Target, a YchJ family protein from Treponema socranskii: MTNEKIDMCPCGSGKKYADCCEPVITGKTKAATAEALMRARYTAYVVHEIDFIVNTCKEGEGRGDIDRKATEDWSNQSVWHGLKILRTEKGAAGDTEGIVEFEADYTRHGLRDKHHETAAFEKTDGEWL

Starting binder, a nanobody (VHH): QVQLVESGGGLVQAGGSLRLSCAASGSTISGYAAGWYRQAPGKERELVAAITASRGSTYYADSVKGRFTISRDNAKNTVYLQMNSLKPEDTAVYYCAAESPFSLKYYWGQGTQVTVSS

Modelled complex:
Amino acid sequence: MTNEKIDMCPCGSGKKYADCCEPVITGKTKAATAEALMRARYTAYVVHEIDFIVNTCKEGEGRGDIDRKATEDWSNQSVWHGLKILRTEKGAAGDTEGIVEFEADYTRHGLRDKHHETAAFEKTDGEWL
Amino acid sequence: QVQLVESGGGLVQAGGSLRLSCAASGSTISGYAAGWYRQAPGKERELVAAITASRGSTYYADSVKGRFTISRDNAKNTVYLQMNSLKPEDTAVYYCAAESPFSLKYYWGQGTQVTVSS
């Protein structure tokens, strides 16, 4: 899959990919809010940017070769149908903590399911993780 | 933080049945996609069966369709694999996995040996 074929951002923001998640995923800009980071992490699953997904996870436990392999498998084996941001708590540009509750809709192994999660984010040295 | 422990493996004659259990501790895995993998000597680990988190929909590898059934009991924090009509080619170490992709939480059990004699 090439990013050149993606016009609208997969995260569902209504913006073009080049104006929404692509600059964050490629490192051109940093996510301004926790929600922006969550949208970029979802989009990275869609466009198969595994390094971005792994490098923006603040959890260090259990991180190894199998975690990267499993993440790559999830990204590649899934058809991603959309992201829905259900709520946020804090996570604005001036905050240092944020909560984003979301659903990611996908099909994997021919089975459609929704991943629901309430994710915690922290901002350290101006960077959301 | 989650520990998965498989049980129920062993030696069985061809045509027999075994039920594998995968008990999770530490935290609930009810929101996790779960699966059973197997690995025979000299072969790569392969996905045998998977079950989705929200609907309990199931996937099976072609080699086991109609013979194996994956299920989960969220109240017991446990995933099962019912294996019927076992064949010698089912001989492998069977691993349980629980997976949550966005938080990058992927847990594996230690494995349980299944040996099917002819």

Residues are numbered sequentially along each chain, not by an antibody scheme. The binder's CDR3 sits among the target's helices, against Y42, Y45 and W74, and reaches strand residues F102 and H115. CDR2 lies along the target strand carrying L111 and D113. All structures and shifts in binding described here are computed, and none has been checked by experiment.

## Variant 1: L104V

Binder L104, in CDR3, rests against target C57 and T71. With valine there, the design ranks lower than the start, which remains the reference. V104 keeps C57 but loses T71, suggesting that the shorter side chain fills this patch less well.

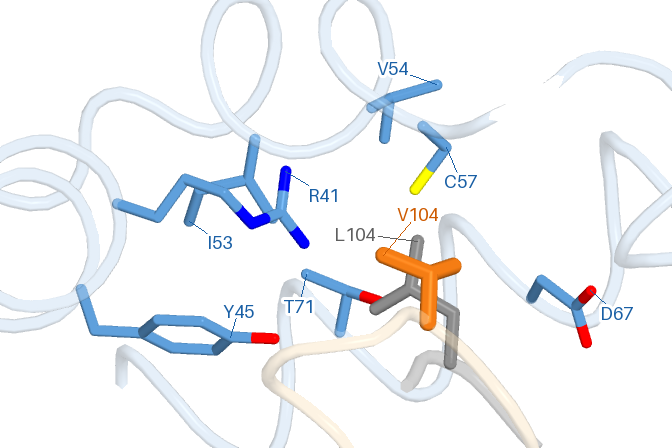
L104V near target C57 and T71, with the old side chain gray, the new one orange and target residues blue. In every panel, a dashed line is a polar contact in that particular model; the text follows the consensus of the predictions, so the two can differ.

## Variant 2: F102L

Binder F102, in CDR3, occupies a pocket of target M38, Y42, Y45, W80, F102, A104 and H115, its backbone hydrogen-bonded to R41. Predicted affinity decreases, and the mutation is dropped. Leucine gives up target M38, A104 and H115. In this background, new hydrogen bonds from the neighbouring binder serines apparently do not offset the lost packing.

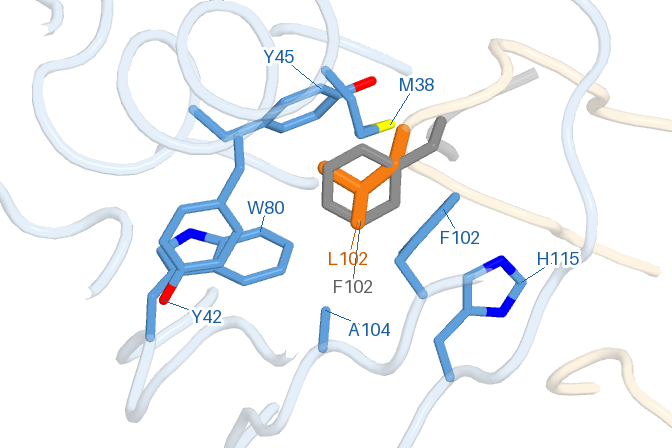
F102L among target M38, Y42, Y45, W80 and H115.

## Variant 3: A33Y/S54R

Binder A33, in CDR1, touches target W74, and S54, in CDR2, hydrogen-bonds to target D113. The pair outperforms the start in silico and becomes the reference. Y33 extends across target W74, Y106 and R108 and hydrogen-bonds to H109. R54 keeps the backbone bond to target D113 and forms a salt bridge with E103, while binder T52 and R55 gain bonds to D113. Aromatic packing, charge pairing or both could be responsible.

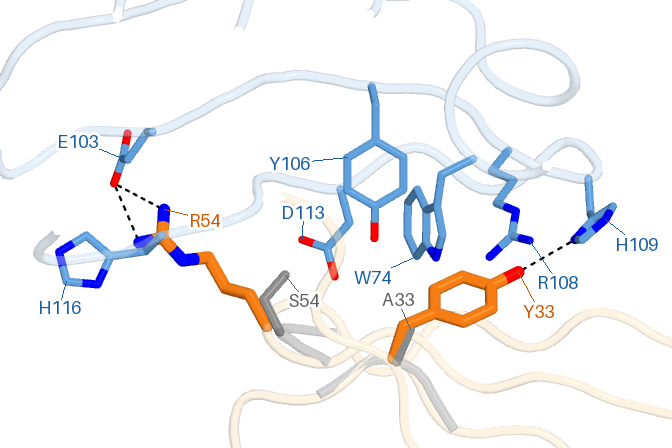
A33Y/S54R with target W74, E103, Y106, R108, H109 and D113.

## Variant 4: S57A/L104P

Binder S57, in CDR2, touches target L111, and L104 now meets target I53, C57 and T71. This variant underperforms in silico and is discarded. A57 still touches L111, but P104 retains only C57. Reduced packing or proline's constrained backbone may be the cause, though neither mutation is isolated.

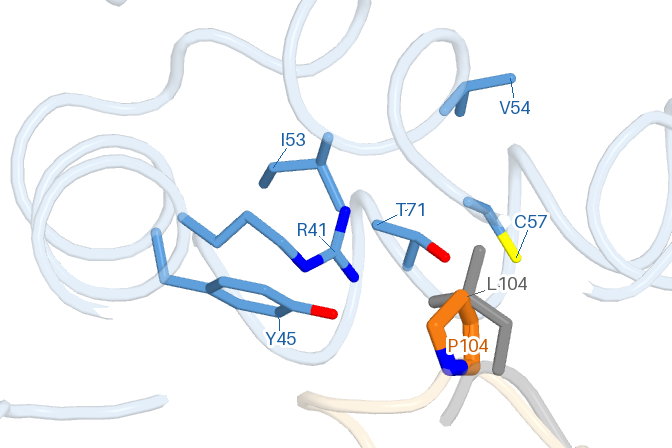
L104P near target I53, C57 and T71.

## Variant 5: T52K/Y107D

Binder T52, in CDR2, lies against target L111 and hydrogen-bonds to D113, while Y107, in CDR3, has no persistent contact. Predicted affinity decreases sharply, so the reference stands. Despite its complementary charge, K52 forms no salt bridge with D113, and binder positions 52, 54 and 55 lose their hydrogen bonds to it. The bridge to target E103 also breaks. Lysine may crowd CDR2 off the strand, although Y107D could contribute indirectly.

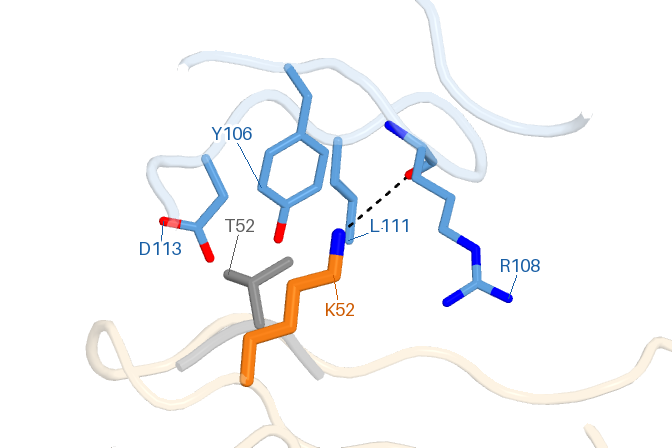
T52K beside target L111 and D113.

## Variant 6: P101I

Binder P101, in CDR3, nestles against target Y45 and W74, with a backbone bond to Y45. Isoleucine ranks far lower and is not kept. It preserves those contacts and adds target W80 and H115, while binder Y33 loses target Y106 and R108. The contacts hardly explain so large a drop; proline may hold the loop in a suitable shape.

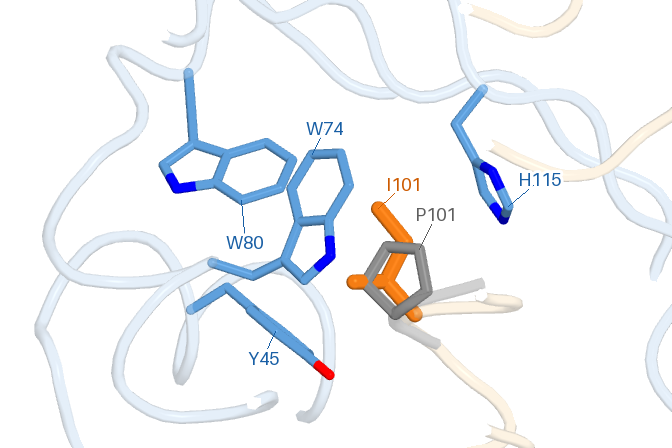
P101I among target Y45, W74, W80 and H115.

## Variant 7: S57D/F102K

Binder S57 borders target L111, and binder F102 fills the aromatic pocket. The mutations are predicted to diminish binding greatly, and neither is retained. The model cannot place this variant reliably, so its contacts are unknown. Charged groups in these nonpolar surroundings probably pay heavily for shedding water.

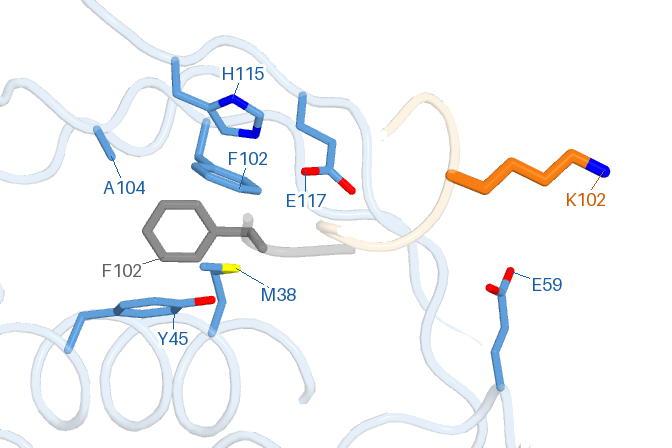
F102K, laid onto the reference's pose, near target M38, Y45, F102 and H115.

## Variant 8: A53K/P101V

Binder A53, in CDR2, bonds through its backbone to target D113, and P101 contacts target Y45 and W74. The variant ranks far below the reference, which is unchanged. K53 only grazes target D113, H115 and H116, and binder T52 and R54 lose their bonds to D113. V101 keeps proline's contacts. A displaced CDR2 and a less rigid CDR3 are both plausible causes.

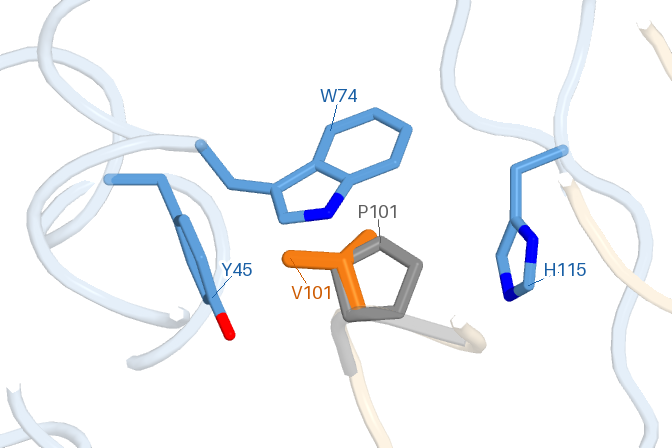
P101V with target Y45, W74 and H115.

## Variant 9: R54W/L104F

Binder R54 pairs with target E103 and bonds to D113, while L104 touches target I53, C57 and T71. Predicted affinity is essentially unchanged, and the reference stays. W54 trades the salt bridge for packing against target K114, and F104 spreads over target V54, C57, D67 and T71. Elsewhere, binder W108 gains target I66 and D67, while Y33 loses target Y106, R108 and H109. Gains and losses may cancel.

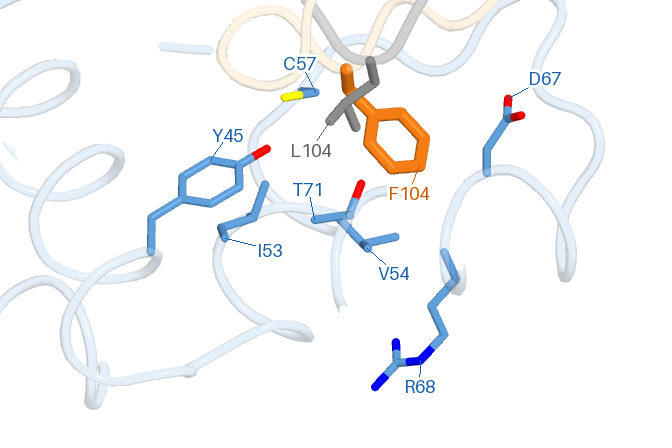
L104F near target V54, C57, D67 and T71.

## Variant 10: P101V/L104S

Binder P101 lies against target Y45 and W74, and L104 against target I53, C57 and T71. The combination underperforms in silico and is set aside. V101 preserves its contacts, whereas S104 leaves the nonpolar patch for a hydrogen bond to target R41. That may be a poor exchange, though losing proline could also matter.

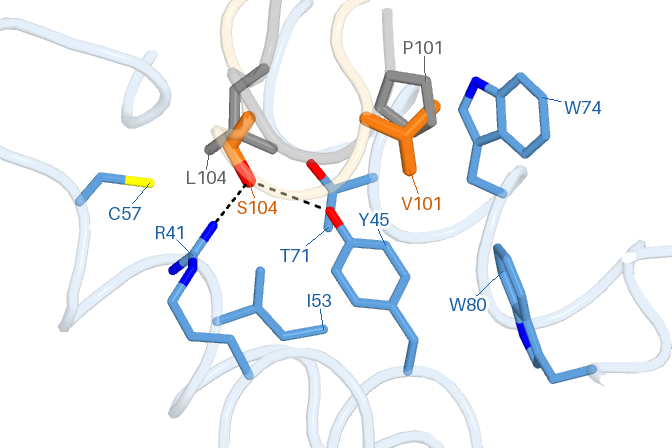
P101V/L104S with target R41, Y45, I53, C57 and W74.

## Variant 11: F102L

Binder F102, still in the pocket around target Y42 and Y45, again becomes leucine, now alongside Y33 and R54. Here the mutation is predicted to boost binding, and it joins the reference. L102 touches target M38, Y42, Y45 and F102, with backbone bonds to R41 and Y45. Binder S100 gains a hydrogen bond to target H115, and binder K105 a salt bridge with target E117. The contrast with variant 2 suggests that A33Y/S54R alters how CDR3 settles around the smaller side chain.

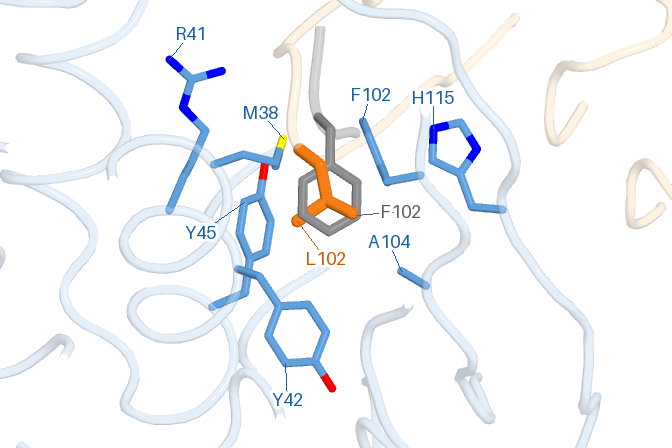
F102L among target M38, R41, Y42, Y45 and F102.

## Variant 12: S103R/Y107V

In the binder's CDR3, S103 hydrogen-bonds to target E117, and Y107 has no lasting partner. The pair ranks far lower and is dropped. R103 reaches target E117, A119, A120 and F121 but approaches positively charged R41, and binder K105 loses its salt bridge. V107 remains outside the interface. Charge repulsion is a plausible cause, with an indirect effect of Y107V also possible.

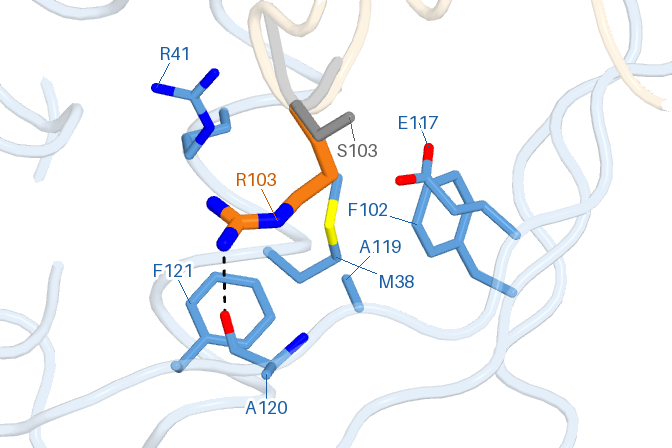
S103R near target R41, E117, A119 and F121.

## Variant 13: T52H

Binder T52 sits against target L111 and D113, hydrogen-bonding to the latter. Histidine is predicted to diminish binding, so threonine stays. H52 bonds to target Y106 instead, and binder E99 loses its salt bridge with target R108. As with lysine, a larger residue seems to disturb its neighbours.

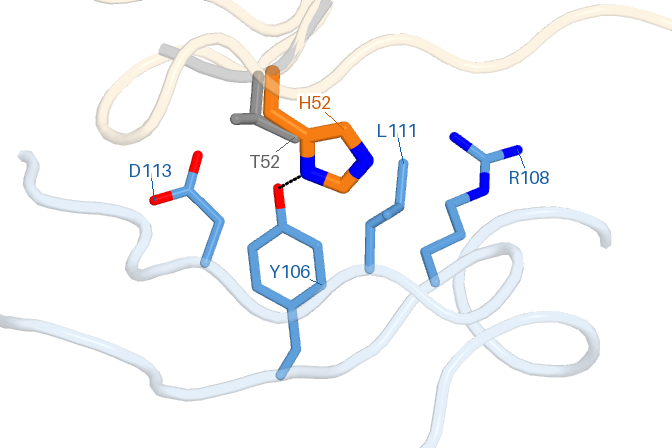
T52H with target Y106, R108, L111 and D113.

## Variant 14: P101W/S103Y

Binder P101 now contacts target Y45, W74 and H115, and S103 bonds to target E117. Predicted affinity decreases steeply, leaving the reference in place. No dependable binding geometry emerges. Bulky rings on either side of binder L102 may prevent the loop from seating.

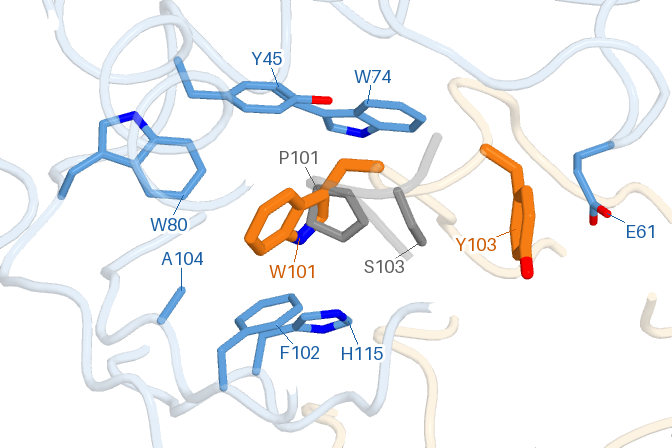
P101W/S103Y with target Y45, W74, W80 and H115.

## Variant 15: A34N/S57L

Binder A34, in CDR1, makes no sustained target contact, and S57 touches target L111. This variant ranks higher and becomes the reference. N34 stays off the interface, L57 lies against L111, and binder R55 gains a hydrogen bond to the backbone of target R112. Nonpolar packing between the leucines is a reasonable explanation, but N34 could act indirectly.

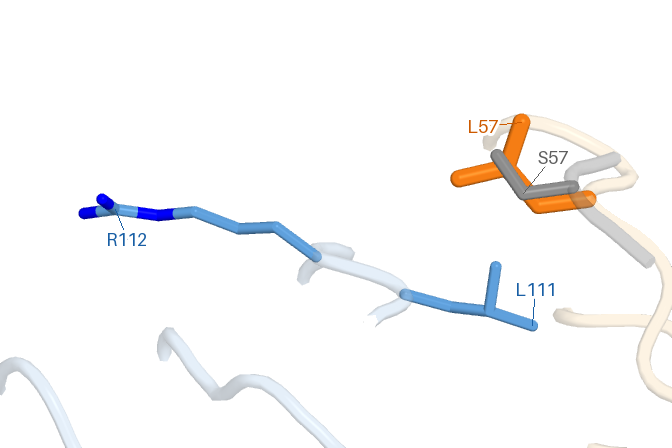
S57L beside target L111 and R112.

## Final design

The best design carries A33Y/A34N/S54R/S57L/F102L and ranks far higher than the start: QVQLVESGGGLVQAGGSLRLSCAASGSTISGYYNGWYRQAPGKERELVAAITARRGLTYYADSVKGRFTISRDNAKNTVYLQMNSLKPEDTAVYYCAAESPLSLKYYWGQGTQVTVSS

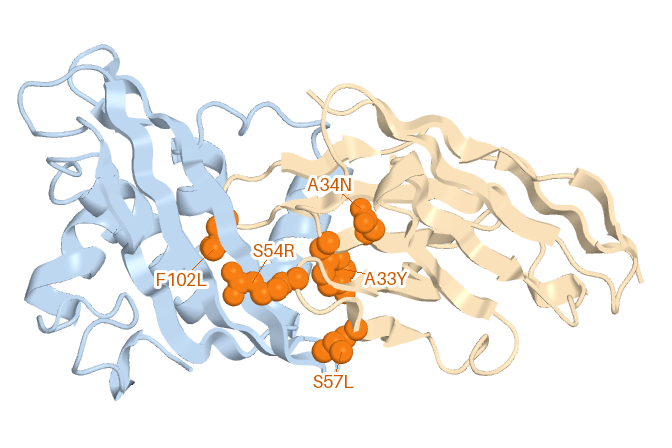
The final complex, with the target pale blue, the binder pale orange and side chains that differ from the start as orange spheres.

## What the target favors

In the binder's CDR3, the predictions favor proline at 101 against target Y45 and W74, and a hydrophobic residue at 102, where leucine beats phenylalanine only with A33Y/S54R present. Position 104 appears to need a sizeable nonpolar side chain near target C57. Binder S100, S103 and K105 supply polar partners for target H115 and E117.

In CDR2, they favor a compact threonine at 52 and intact hydrogen bonds to target D113. Tyrosine at 33 over target W74, arginine at 54 near target E103 and leucine at 57 against target L111 all belong to improved designs, though each is tested only in a pair.

The predictions argue against bulk at binder 52, replacing P101 and shrinking L104. Less certainly, they disfavor charge at 53, 57 or 102 and large residues at 103, including a positive one near target R41.